# Mutating an antibody Fv against a streptococcal GDSL-like lipase

The target was a GDSL-like lipase/acylhydrolase from Streptococcus, and the sequence used may be one domain of it. The site spanned strands, loops and a stretch of helix.

Target sequence: MEIRKHDRIVFFGDSITEWGCDKSNPDSLGHGYVSIVAADLLDRSPELELHFYNRGVGGDKVQDLLNRVGDCLSCQPDAVILMVGINYVWHLVGKDGFAS

Starting Fv: VH: QVQLVQSGAEVKKPGSSVKVSCKASGYTGTNLRIHWVRQAPGQGLEWIGYILISFGYTEYNQNFKDKATITADESTNTAYMELSSLRSEDTAFYFCARFHSALDYWGQGTTVTVSS VL: DIQLTQSPSSLSASVGDRVTMSCKSSQSLYHTTNKVSYLAWYQQKPGKAPKLLIYWADRLESGVPSRFSGSGSGTDFTLTISSLQPEDIATYYCHQNRYGNTFGGGTKLEIK

Binder residues are marked HC (heavy chain) or LC (light chain), and all others are the target's. Numbering is sequential along each chain and follows no antibody scheme. All structures and outcomes here are unverified model predictions, not measurements. Each mutant was built from and compared with the best design so far, called the reference, which began as the starting Fv.

## 1. HC Tyr50 to Arg, HC Ser54 to Leu

In the presence of these mutations, predicted binding appeared diminished. HC Tyr50, in CDR-H2, had packed against Gln76. Arginine kept that contact and added hydrogen bonds to Gln76 and the Ser74 backbone. HC Ser54 had only grazed Gly94, and leucine found no lasting partner. The contacts did not explain the decline, and extra hydrogen bonds were no guarantee of improvement.

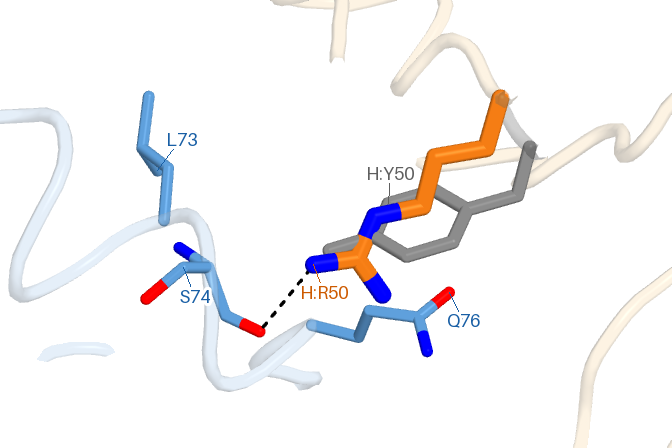
HC Tyr50 to Arg near Leu73, Ser74 and Gln76, with the old side chain gray, the new one orange and target residues blue. Here and below, any dashes link polar atoms that lie close in one sampled model; the text counts only contacts that most of the models share.

## 2. HC Phe55 to Leu, LC Tyr30 to Lys

With these mutations in place, modelled binding fell sharply. HC Phe55 had rested on the hydrophobic trio of Leu73, Val93 and Phe98, while LC Tyr30 had just brushed Asp27. The mutant could not be placed reliably on the target. Leucine may have covered the patch less well than a ring, though the lysine could also have been responsible.

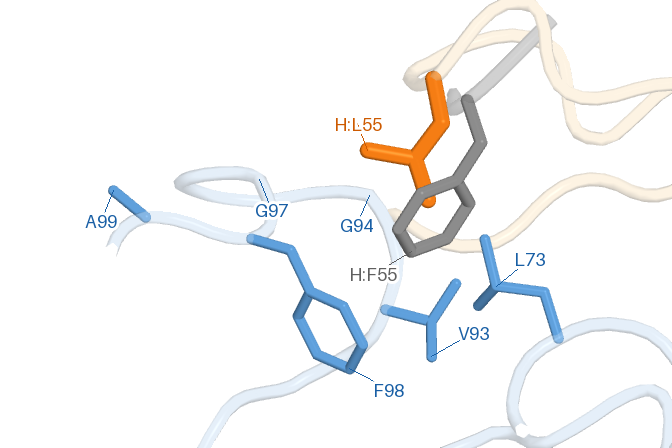
HC Phe55 to Leu beside Leu73, Val93 and Phe98.

## 3. HC Phe99 to Trp, LC Asn34 to Thr

This mutant was predicted to underperform the reference by a wide margin. HC Phe99, in CDR-H3, had packed against Arg8 and Gln76. LC Asn34, in CDR-L1, had lain against His51 and hydrogen-bonded to the Phe52 backbone. No dependable pose emerged. Tryptophan may have been too bulky, or threonine unable to reach the strand backbone.

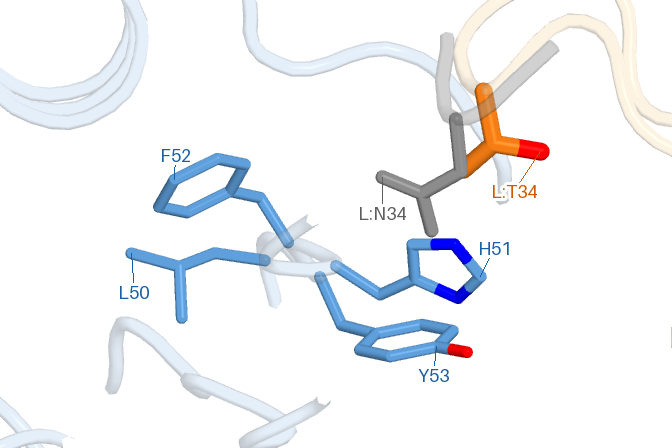
LC Asn34 to Thr near His51 and Phe52, with the mutant laid onto the earlier design's pose.

## 4. LC Asn34 to Leu, LC Trp56 to Lys

Adding these mutations was expected to make binding much weaker. Both positions had touched His51, and LC Trp56, in CDR-L2, had also covered His6 and Glu49. The new binding mode was uncertain. Leucine resembles asparagine in size but its side chain cannot hydrogen-bond, and lysine lacks a broad aromatic face, so either loss could have mattered.

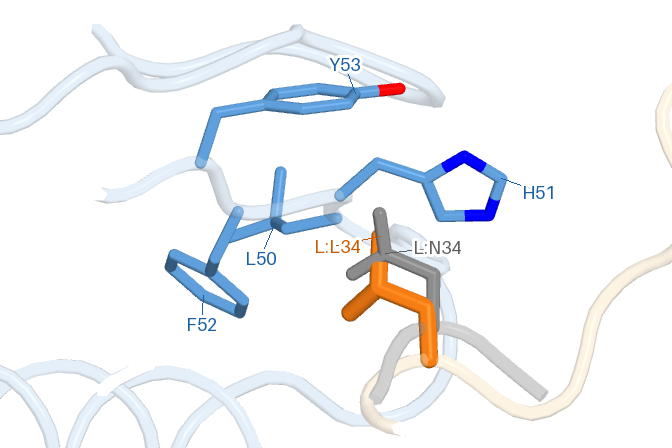
LC Asn34 to Leu near His51 and Phe52, superimposed on the earlier design's pose.

## 5. HC Leu52 to Trp, LC Thr32 to Lys

These mutations made the Fv bind the target worse in the model. HC Leu52 had packed against Leu73 and Gln76. LC Thr32 had hydrogen-bonded to Asn25 and, through its backbone, to Asp27. The mutant's placement was unresolved. Both replacements were larger and may have crowded close contacts.

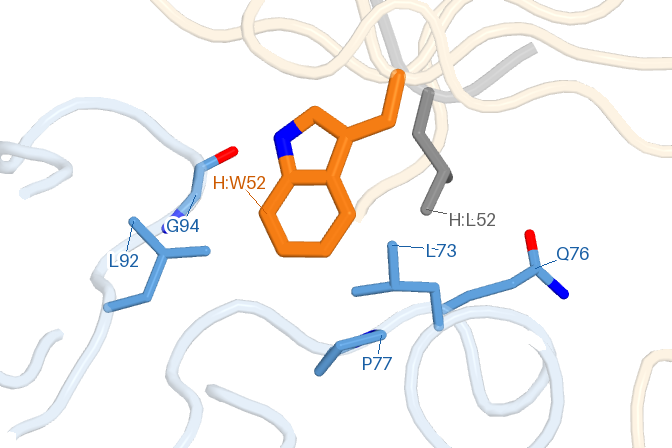
HC Leu52 to Trp beside Leu73, Gln76 and Pro77.

## 6. HC Ser54 to Pro, LC His31 to Leu

In our computational screen, this pair was predicted to weaken binding greatly. HC Ser54 had been peripheral, whereas LC His31 had hydrogen-bonded to Asp27 and packed against it and Tyr53. No trustworthy complex was obtained. Leucine removed a polar ring from beside an acid, and proline may have distorted CDR-H2.

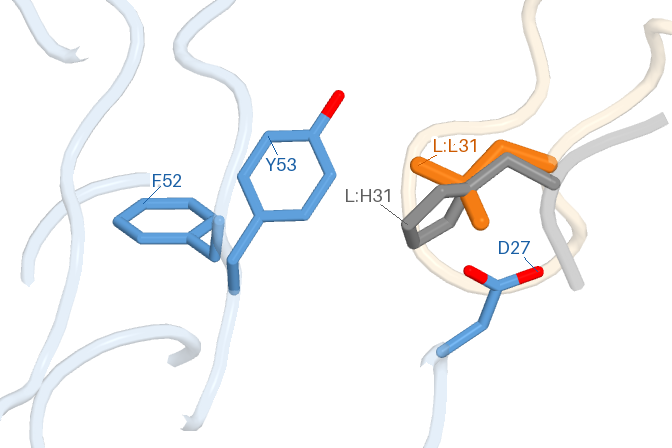
LC His31 to Leu near Asp27, Phe52 and Tyr53.

## 7. HC His35 to Ser, LC Thr33 to Lys

In the presence of these mutations, computed binding appeared greatly diminished. HC His35 had hydrogen-bonded to Gln76, and LC Thr33 had hydrogen-bonded to the Asp27 backbone while touching Leu29. The model gave no firm pose. Serine was probably too short to reach Gln76, and a long, charged lysine may have fitted poorly beside Leu29.

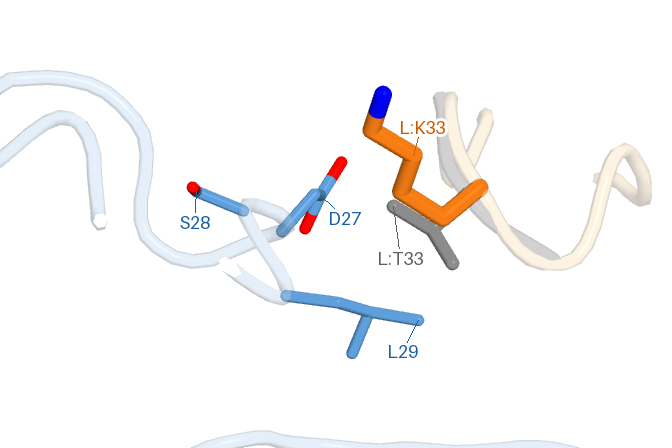
LC Thr33 to Lys beside Asp27, Ser28 and Leu29.

## 8. HC Arg33 to Glu, LC Arg59 to Lys

With these mutations in place, predicted binding stayed about level. HC Arg33, in CDR-H1, had packed on Gln76, hydrogen-bonded to its backbone and formed a salt bridge with Asp78, but it also sat near the like-charged Arg8. Glutamate still engaged Gln76 and shed both charge interactions. At LC 59, a salt bridge with Glu49 faded to a marginal contact.

Elsewhere, HC His100 gained a hydrogen bond to Asp7 and HC His35 lost its bond to Gln76. Relief of the repulsion may have offset the losses. The reference was retained.

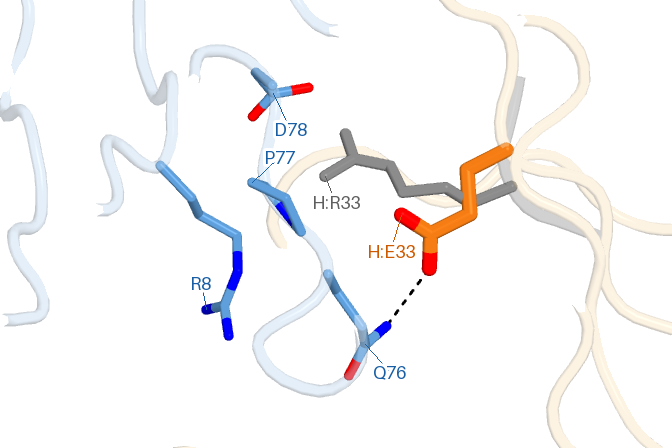
HC Arg33 to Glu among Arg8, Gln76, Pro77 and Asp78.

## 9. HC Gly29 to Tyr, LC His31 to Lys

This mutant fell far short of the reference in the predictions. HC Gly29 had only skimmed Arg4, and the new complex could not be modelled with confidence. Lysine might have paired with Asp27, but like leucine before it, it lacked the ring that LC His31 had set against Tyr53. Replacing glycine could also have strained CDR-H1.

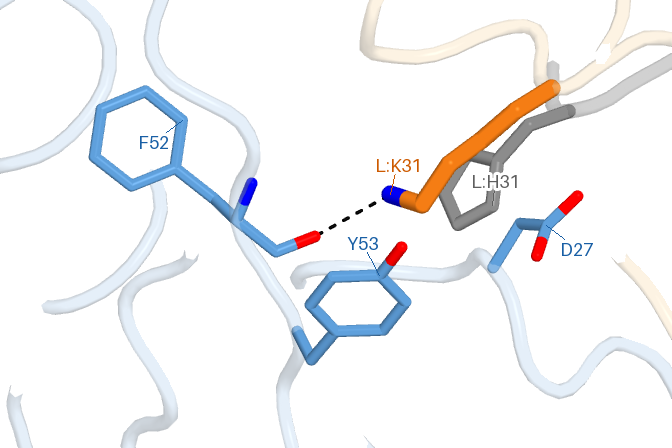
LC His31 to Lys near Asp27, Phe52 and Tyr53.

## 10. HC Thr30 to Ser, HC Arg33 to Tyr

Adding these mutations was expected to make binding tighter. HC Tyr33 packed against Gln76 and Pro77 and hydrogen-bonded to the Pro77 backbone, giving up the Asp78 salt bridge but removing the positive charge near Arg8. HC Ser30 made no persistent contact, where threonine had grazed Arg4, Val93 and Gly94. Nearby, HC Tyr50 gained a hydrogen bond to the Leu73 backbone, while HC Leu52 lost its packing.

A neutral ring plausibly suited a spot flanked by opposite charges, although neither mutation was tested alone. Both were carried forward in the new reference.

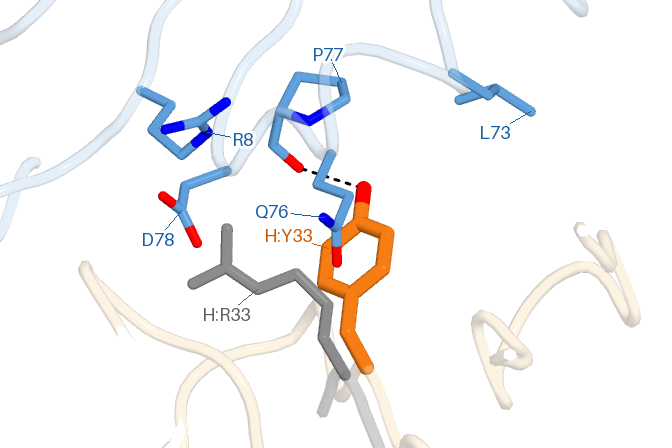
HC Arg33 to Tyr among Arg8, Gln76, Pro77 and Asp78.

## 11. HC Tyr33 to Asn, LC Trp56 to Tyr

With this pair, the Fv bound the target much as before in the model. HC Asn33 traded the ring's packing and Pro77 backbone bond for a hydrogen bond to Gln76. LC Tyr56 kept the contacts with His6 and His51 but not Glu49. HC Leu52 returned to Leu73, perhaps compensating. A smaller ring seemed tolerable at LC 56, but the reference stood.

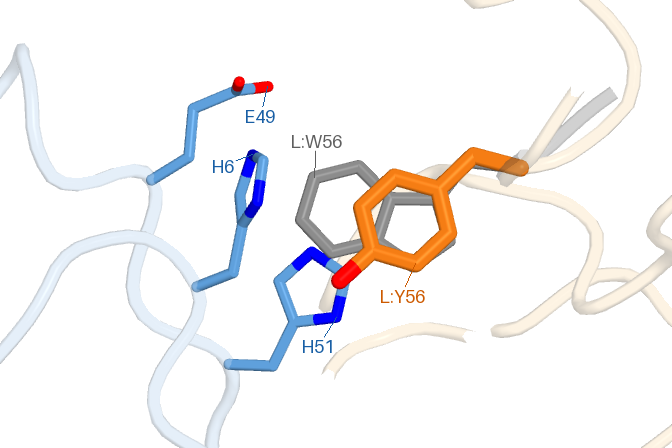
LC Trp56 to Tyr beside His6, Glu49 and His51.

## 12. HC Tyr33 to Asn, LC Tyr30 to Ala

In our computational screen, these mutations were predicted to weaken binding. HC Asn33 again hydrogen-bonded to Gln76 in place of the tyrosine's contacts, and LC 30 remained barely in touch with Asp27. HC Leu52 regained its packing, but hydrogen bonds from HC Tyr50 to Leu73 and from LC Thr32 to Asn25 disappeared. Since mutant 11 had tolerated the same asparagine, suspicion fell on the loss of LC Tyr30, which may have supported CDR-L1.

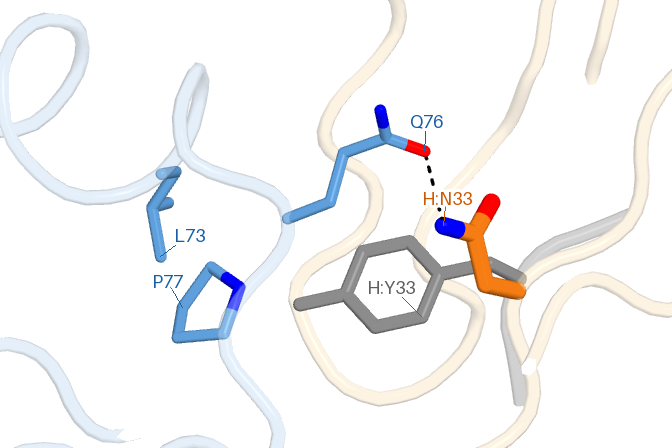
HC Tyr33 to Asn near Leu73, Gln76 and Pro77.

## 13. HC Glu59 to Arg, LC Tyr38 to Ser

In the presence of these mutations, modelled binding appeared strongly diminished. LC Tyr38 had packed on His51 and hydrogen-bonded to it and Tyr53, whereas serine made no stable contact. HC 59 stayed at the fringe near Ser74, with arginine also brushing Gly70. LC His31 re-formed a hydrogen bond to Asp27. The likelier cause of the drop was serine, whose hydroxyl lacked the reach of tyrosine's.

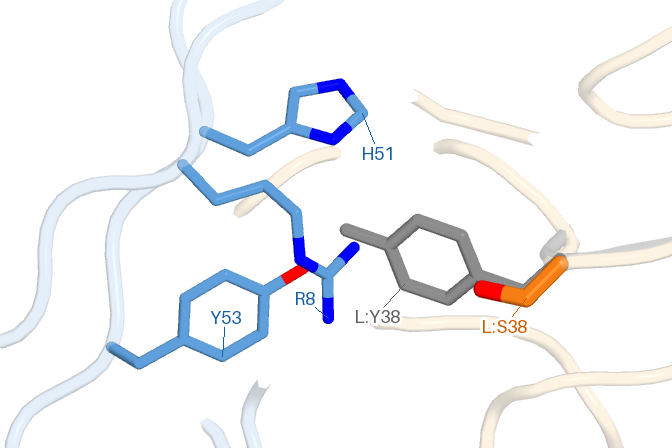
LC Tyr38 to Ser near Arg8, His51 and Tyr53.

## 14. HC Asn31 to Val, LC Arg98 to Asn

With these mutations in place, computed binding held roughly steady. HC Asn31 had touched Asp78 and hydrogen-bonded to its backbone, while valine packed against Asp78 and Val93. In CDR-L3, LC Arg98 had formed a salt bridge with Asp27, and asparagine lost touch with the target. Either the bridge contributed little or the new packing made up for it. Neither mutation was kept.

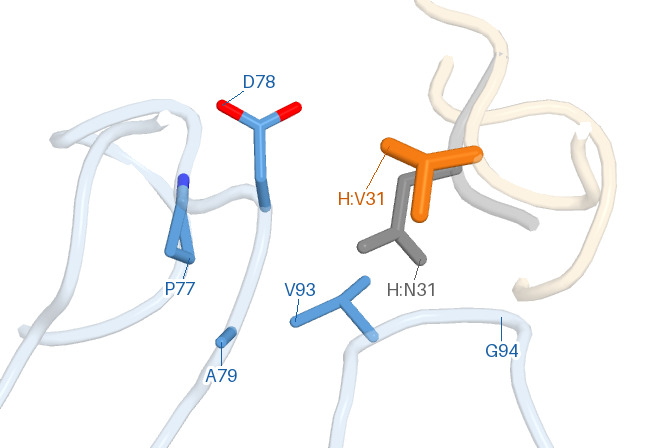
HC Asn31 to Val near Pro77, Asp78 and Val93.

## 15. LC Thr33 to Ala, LC Tyr55 to Glu

This mutant was predicted to outperform the reference. LC Ala33 still packed on Leu29 but lacked threonine's hydrogen bond to the Asp27 backbone. At framework position LC 55, tyrosine's packing on His6 gave way to a glutamate hydrogen bond. LC Asn34 added packing on Phe52, and HC His100 exchanged a bond to the Lys5 backbone for contact with Arg4.

A carboxylate may have suited this basic loop, and alanine may have let CDR-L1 settle closer, but the effects were not separated. This mutant became the reference.

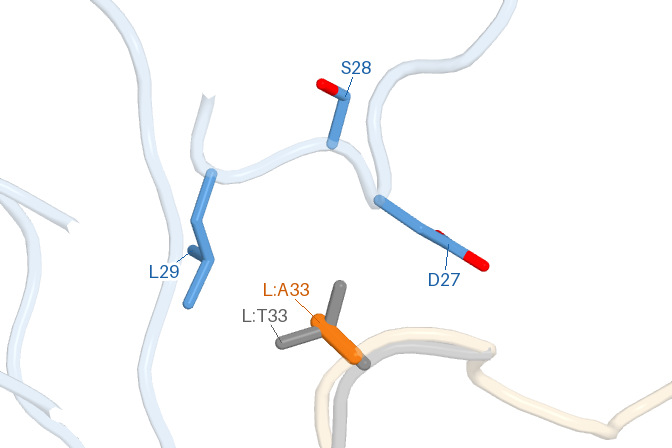
LC Thr33 to Ala beside Asp27, Ser28 and Leu29.

## 16. LC Asn34 to Gln, LC Tyr38 to Val

Adding these mutations was expected to make binding far weaker. LC Asn34 and LC Tyr38 had together gripped the strand from His51 to Tyr53, and the mutant had no well-defined pose. Glutamine kept the amide but may have overshot the Phe52 backbone. Valine, like serine earlier, offered neither tyrosine's ring nor its reach.

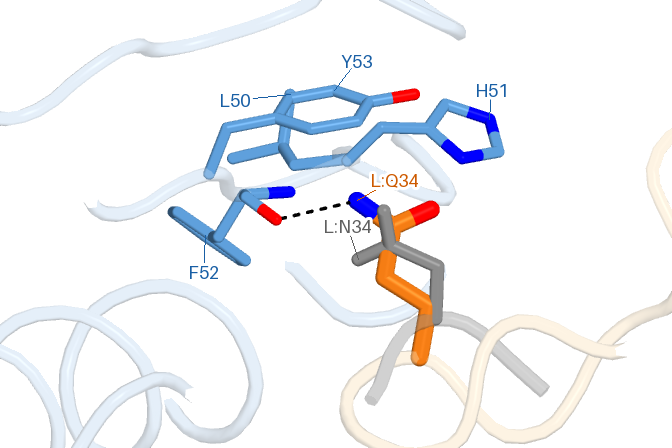
LC Asn34 to Gln near His51, Phe52 and Tyr53.

## 17. HC Phe55 to His, LC Asn34 to Ile

These mutations made the Fv bind the target much worse in the model, and its orientation was uncertain. HC Phe55 by then only grazed Phe98, while LC Asn34 still packed on His51 and Phe52 and bonded to the Phe52 backbone. That pointed toward isoleucine, which could not replace the hydrogen bond, without excluding the histidine.

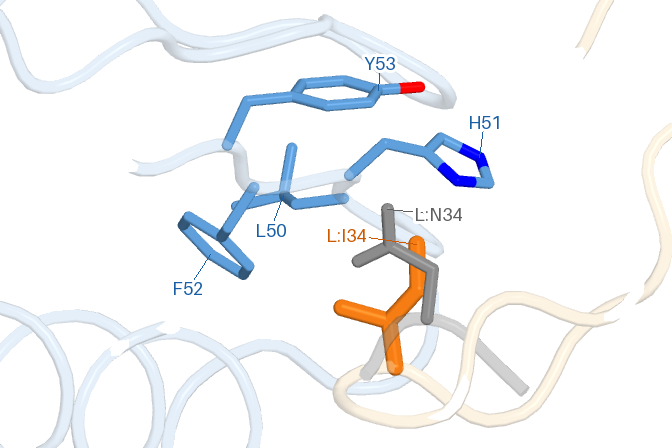
LC Asn34 to Ile near His51, Phe52 and Tyr53.

## The best design and what the target favored

The best design was mutant 15, which carried HC Thr30 to Ser, HC Arg33 to Tyr, LC Thr33 to Ala and LC Tyr55 to Glu. Its predicted binding was far better than the starting Fv's, with moderate confidence in the interface.

Final Fv: VH: QVQLVQSGAEVKKPGSSVKVSCKASGYTGSNLYIHWVRQAPGQGLEWIGYILISFGYTEYNQNFKDKATITADESTNTAYMELSSLRSEDTAFYFCARFHSALDYWGQGTTVTVSS VL: DIQLTQSPSSLSASVGDRVTMSCKSSQSLYHTANKVSYLAWYQQKPGKAPKLLIEWADRLESGVPSRFSGSGSGTDFTLTISSLQPEDIATYYCHQNRYGNTFGGGTKLEIK

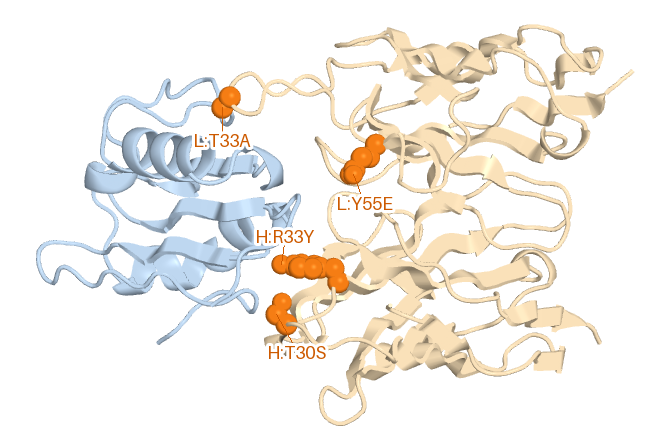
The whole final complex, with the target pale blue, the binder pale orange and side chains that differ from the start as orange spheres.

Because mutations came in pairs, preferences at single positions remained inferences. Along the His51 to Tyr53 strand, the predictions favored polar groups at the right reach and flat rings: LC Asn34 for the Phe52 backbone, LC Tyr38 for His51 and Tyr53, LC His31 against Asp27 and Tyr53, and an aromatic residue at LC 56. Beside these, they favored a small residue at LC 33 against Leu29 and glutamate at LC 55 facing His6.

Around Gln76, they favored a neutral residue at HC 33, with tyrosine in the best design, supported by HC His35, HC Tyr50 and HC Phe99. The salt bridges from LC Arg59 to Glu49 and LC Arg98 to Asp27 remained, but each could be lost in a mutant that held level.

The predictions disfavored every mutant that replaced LC His31, LC Asn34, LC Tyr38 or HC Phe55, and every one that put lysine at LC 30 to 33, despite the nearby Asp27. Those changes were the ones to avoid, along with tryptophan at HC 52 or HC 99.